Fitting a nanobody to a charged helical face of a DUF86 protein

This site posed the problem of covering nonpolar surface surrounded by charge. On the target, a DUF86 domain-containing protein from Actinomycetes, leucine, isoleucine and proline lay among aspartates, glutamates and arginines, mostly on helices. Burying hydrocarbon is generally favorable, but stripping water from a charged group is costly unless it finds a new partner.

Target sequence: MRTDAELAREALAHLDILRAHLDRGDYSDVLISDAVNMRLAAAIEVIERTSDDFRERAFGDRWKDIWSTRNRIAHGYAAVDGTILRATIENDLPAFESALRILLT

Starting nanobody: EVQLVESGGGLVQAGGSLRLSCAASGFIFSLSPMGWYRQAPGKQRVVVASIDYRGSTNYPDSVKGRFTISRDNAKNTVYLQMNSLKPEDTAVYYCAKRGYKDGRPLHWGQGTQVTVSS

Backbone model:
């Protein structure tokens, strides 16, 4: 069974790949956004496997919104607005990553 | 489409200061490493400051302590504060969006001239 720290490092590795995809093109390109969204969802899924205590310390009451983002991607809702996911990534991803890195130190 | 527009260049006397700005659009700025480069006549374009998406900075020894790169993600703008300017700092200065993976410049601005008179 992987520790919370091992899971957090795996999630960060998905985010590294997410950023590498953005070197290849912008989020407005559907091939890029599909790849970015899948890596974002994968990172969130890995964090779901951490202890409740880890998620509380990292995110507090924001975890439910983070998990909701993963559900929007995984369920492929027809009404999911790529503009909403782009804004989530632009505004919130740095804080998500920072919270994980702080707990690993 | 990626656009990078530099401003703030000009003529300044040695010992003086200038602040360059680079307005960015067409990409997710908050996730992008950025850099300032310069090219003197007949020379290769070289990095003088870099800043990653987390705000970590790096400088070559030739400008360390005199130049400061910073970013404002709310304004999609990167800055270069240049202090204690020397005639050898005379160059065209370029803003660049850098790749996350290898740090190489992917897109350039048009450049702004900085001239330091002795």

All structures and binding effects described here came from computation rather than experiment. Residues were numbered sequentially along each chain, without an antibody numbering scheme. Each mutant was made from, and compared with, the working design, meaning the best variant up to that point.

Gly26Asp, in CDR1, scored below the starting design. The glycine had only grazed target Asp26, and the mutant could not be placed on the target with confidence. Repulsion between the two aspartates may have contributed, as may the loss of glycine's backbone freedom.

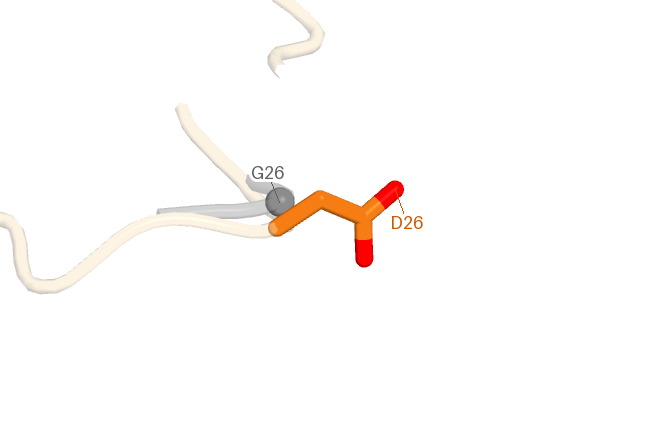
Binder Gly26Asp, with the old residue in gray and the new in orange; target residues, blue in close-ups, were too distant to be drawn here. Only one of the repeated predictions is pictured each time, with dashes for its possible hydrogen bonds; a bond that most other predictions lack is treated as absent in the text.

Tyr100Asp, in CDR3, was expected to reduce affinity sharply. The tyrosine had lain against target Asp16 and Arg19, hydrogen bonding to Asp16 and, through its backbone, to Asp23. No reliable pose emerged for the mutant, but a carboxylate between two target aspartates would probably be repelled.

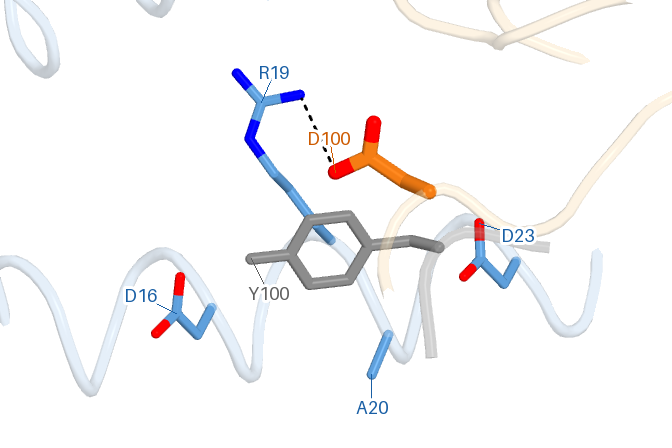
Binder Tyr100Asp with target Asp16, Arg19, Ala20 and Asp23.

Tyr100Arg also scored far below the starting design. A positive charge might have seemed suited to those aspartates, yet the binding mode was uncertain. Target Arg19 belonged to the same patch, and a long cationic side chain may have been hard to fit beside it.

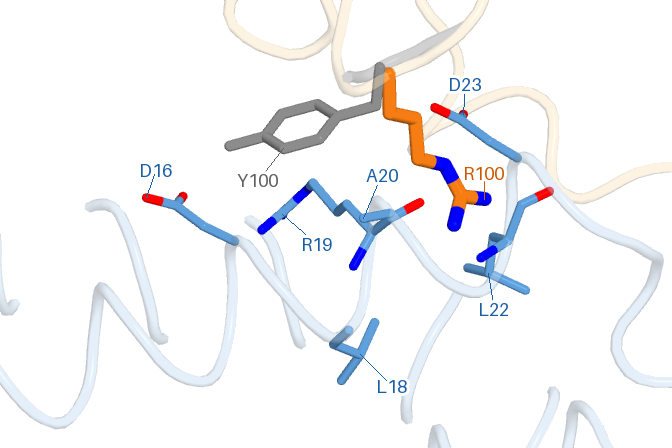
Binder Tyr100Arg laid onto the earlier design's pose, with target residues including Asp16, Arg19 and Asp23.

Tyr100Val scored above the starting design and became the working design. Valine gave up the hydrogen bond to target Asp16, but kept the backbone bond to Asp23 and nestled against Arg19 and Asp23. Elsewhere, binder Ile28 gained contact with target Tyr27, binder Leu31 reached target Arg19, and binder Tyr53 formed a hydrogen bond to that arginine. A compact, uncharged side chain apparently let the other loops settle more closely.

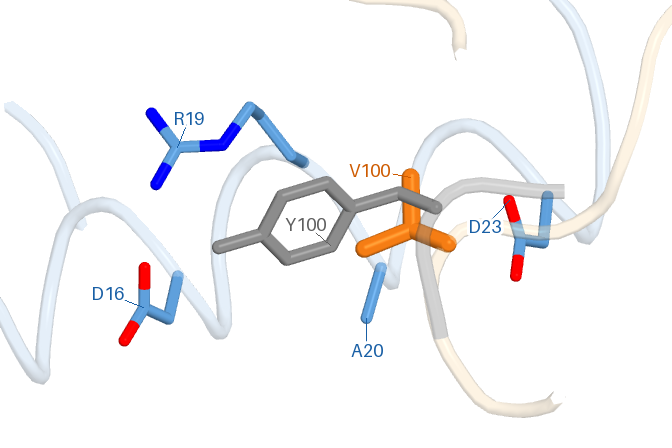
Binder Tyr100Val with target Asp16, Arg19, Ala20 and Asp23.

With Ser30Trp in CDR1, a large reduction in affinity was expected. Serine had hydrogen bonded to the backbone of target Glu90, which put it very near the helix. The mutant gave no trustworthy complex, plausibly because there was too little room for an indole ring.

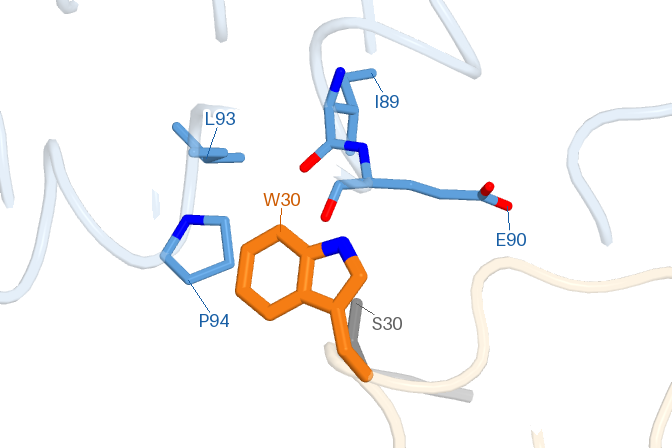
Binder Ser30Trp with target Ile89, Glu90, Leu93 and Pro94.

Ile28Leu, in the same loop, scored far below the working design. Isoleucine had rested against target Tyr27, Arg86 and Glu90, whereas leucine's contacts could not be assigned reliably. Since the two are isomers, the result suggested that the position of the branch mattered, either for that fit or for the shape of the loop.

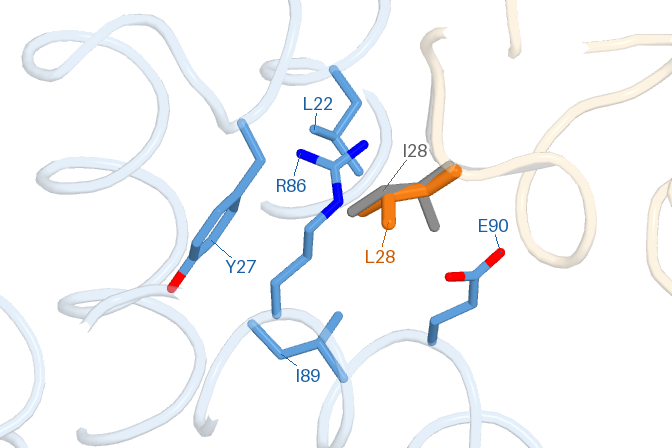
Binder Ile28Leu with target Leu22, Tyr27, Arg86, Ile89 and Glu90.

Phe27Tyr, next door in CDR1, was expected to reduce affinity. Both rings made only marginal contact with target Asp26 and Arg86, so the added hydroxyl gained no clear interaction. Meanwhile binder Ile28 lost its contact with target Tyr27, suggesting that the cost came from a shift in the loop.

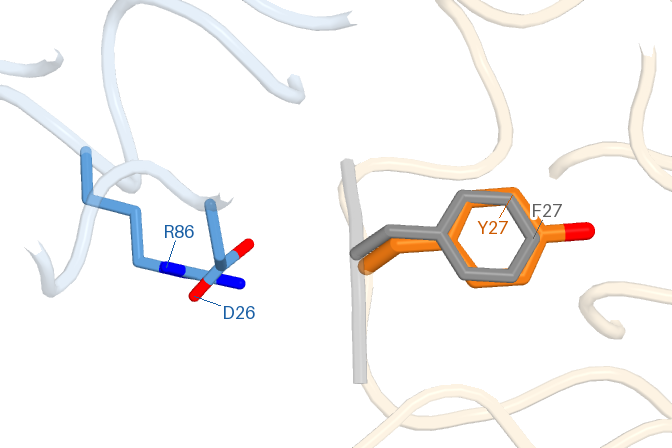
Binder Phe27Tyr with target Asp26 and Arg86.

The CDR1 mutant Leu31Gly scored far below the working design. Leucine had sat against target Arg19 and Leu93, and without it the nanobody had no well-defined placement. Glycine presumably left that nonpolar surface uncovered and may also have loosened the loop.

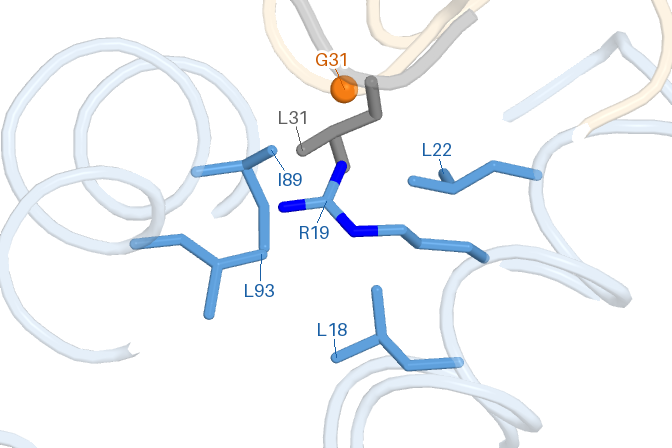
Binder Leu31Gly with target Leu18, Arg19, Leu22, Ile89 and Leu93.

Lys101Tyr, in CDR3, was expected to reduce affinity greatly. The lysine's contribution had been a backbone hydrogen bond to target Asp23, which tyrosine could in principle also make. The mutant nevertheless lacked a dependable pose, and the contacts did not explain why.

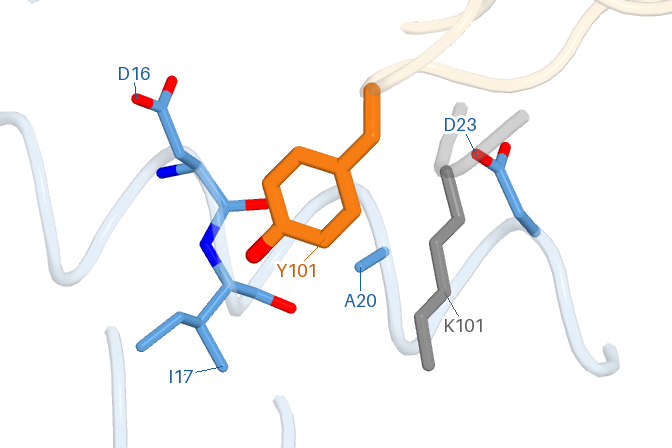
Binder Lys101Tyr with target Asp16, Ile17, Ala20 and Asp23.

Back in CDR1, Ile28Asp scored far below the working design. It removed the hydrocarbon that had met target Tyr27, Arg86 and Glu90, and no convincing arrangement replaced it. Any attraction to Arg86 was probably outweighed by lost packing and the nearby negative charge of Glu90.

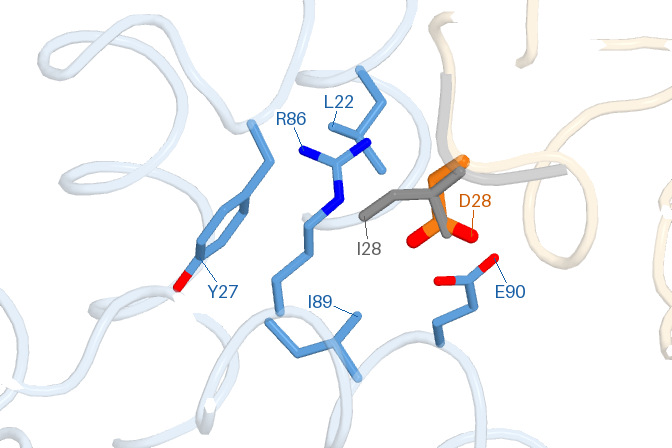
Binder Ile28Asp laid onto the earlier design's pose, with target residues including Tyr27, Arg86 and Glu90.

For Arg54Trp, in CDR2, the expected reduction in affinity was large. The arginine had leaned against target Arg101 despite their like charges, so replacing it might have looked helpful. The tryptophan complex was too uncertain to interpret, but a rigid ring may have fitted poorly where a flexible chain had been tolerated.

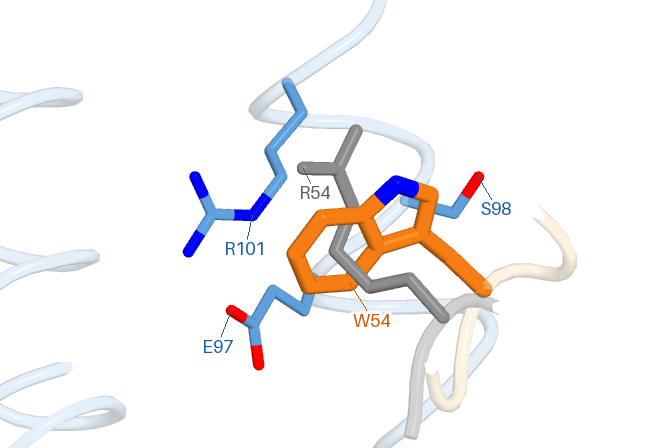
Binder Arg54Trp with target Glu97, Ser98 and Arg101.

Tyr53His, also in CDR2, was expected to enhance affinity, and it joined Val100 in the working design. Tyrosine had hydrogen bonded to target Arg19, Glu97 and Arg101. Histidine dropped the bond to Arg101 while keeping both hydrogen bonding and packing with Arg19 and Glu97. The smaller polar ring may have suited that oppositely charged pair better, although the contacts alone did not account for the gain.

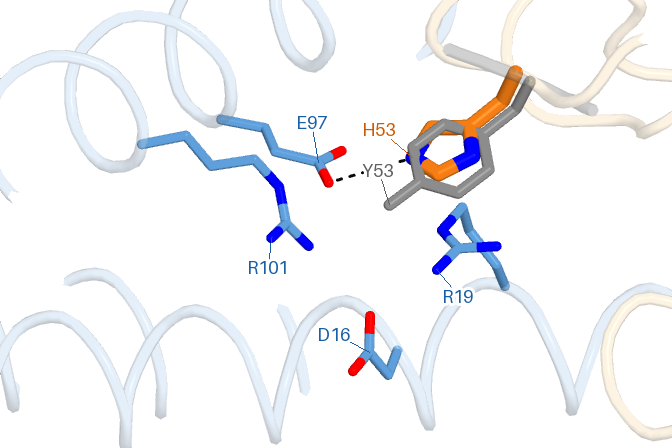
Binder Tyr53His with target Asp16, Arg19, Glu97 and Arg101.

Lys101Leu scored far below this updated working design. The CDR3 lysine now only brushed target Asp23, yet its replacement left the pose unresolved. Both leucine and tyrosine removed a positive charge near target aspartates, so longer-range attraction or an effect on loop shape could have been involved.

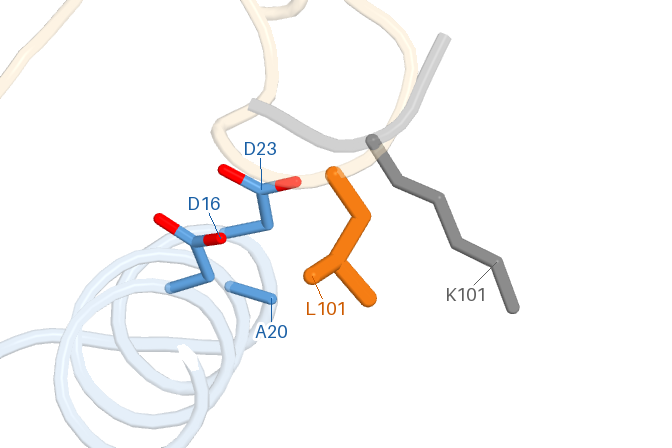
Binder Lys101Leu laid onto the earlier design's pose, with target Asp16, Ala20 and Asp23.

At the base of CDR3, Lys97Asn was expected to reduce affinity severely. The lysine had made only glancing contact with target Leu22 and Asp23, too little to explain the loss, and the mutant had no credible placement. Lysine may have supported the loop or offset the charge of Asp23.

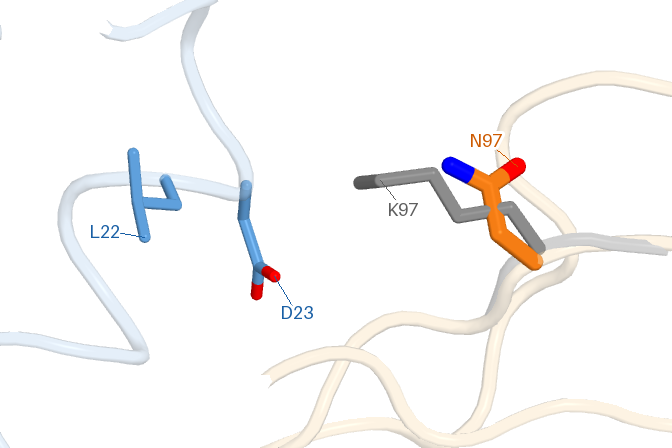
Binder Lys97Asn laid onto the earlier design's pose, with target Leu22 and Asp23.

Leu31Arg, in CDR1, scored far below the working design. Leucine's fit against target Arg19 and Leu93 gave way to an uncertain complex. Arginine would bring charge onto a nonpolar patch beside another arginine, and together with the glycine result this pointed to a need for hydrophobic bulk.

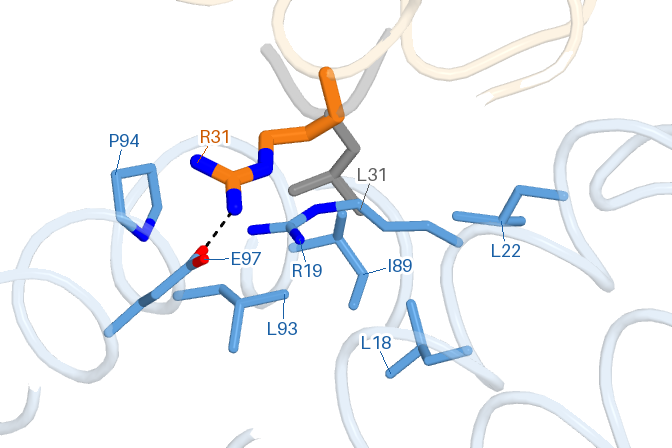
Binder Leu31Arg with target residues including Arg19, Ile89, Leu93 and Glu97.

Ser30Val, in CDR1, scored above the working design and was kept. It exchanged serine's hydrogen bond to the backbone of target Glu90 for close contact with Glu90 and Pro94. Valine was apparently large enough to cover nonpolar surface at the proline, yet small enough to fit where tryptophan had not.

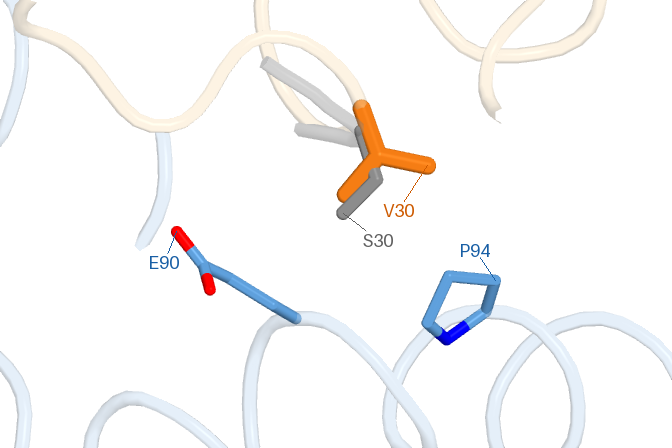
Binder Ser30Val with target Glu90 and Pro94.

The best design of the series therefore carried Ser30Val, Tyr53His and Tyr100Val. It scored far above the starting nanobody, and its interface was predicted with confidence.

Final sequence: EVQLVESGGGLVQAGGSLRLSCAASGFIFVLSPMGWYRQAPGKQRVVVASIDHRGSTNYPDSVKGRFTISRDNAKNTVYLQMNSLKPEDTAVYYCAKRGVKDGRPLHWGQGTQVTVSS

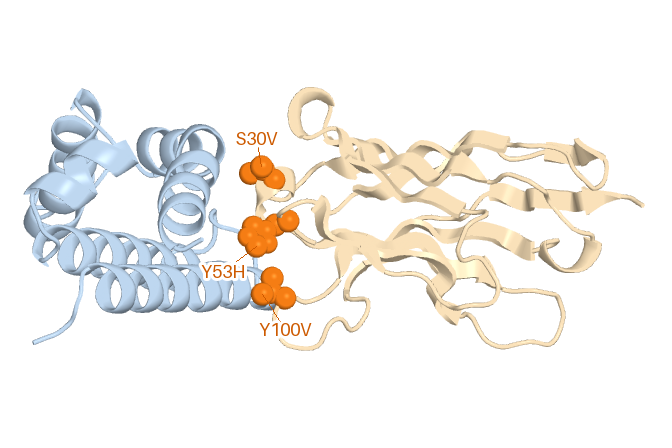
The whole final complex, with the target in pale blue, the binder in pale orange and the side chains that differed from the start as orange spheres.

Taken together, the predictions favored aliphatic side chains of particular shapes in CDR1. Binder Ile28 met target Tyr27, Arg86 and Glu90, binder Val30 covered target Glu90 and Pro94, and binder Leu31 lay against target Arg19, Ile89 and Leu93. In CDR2 they favored a small polar ring, His53, bridging target Arg19 and Glu97. In CDR3 they favored compact, neutral Val100 against target Arg19, Ala20 and Asp23. That aspartate also received backbone hydrogen bonds from binder Val100 and Lys101 and contacted binder Leu106.

On the binder, the predictions argued against aspartate at positions 26, 28 and 100, arginine at 31 and 100, and tryptophan at 30 and 54, as well as removing the Leu31 side chain. Even conservative replacements of Phe27 and Ile28 were disfavored. They also favored keeping binder Arg54, Lys97 and Lys101, although their contacts had made them look dispensable. On this heavily charged face, the preferred changes were modestly sized side chains that appeared to fit closely, even at the price of a hydrogen bond.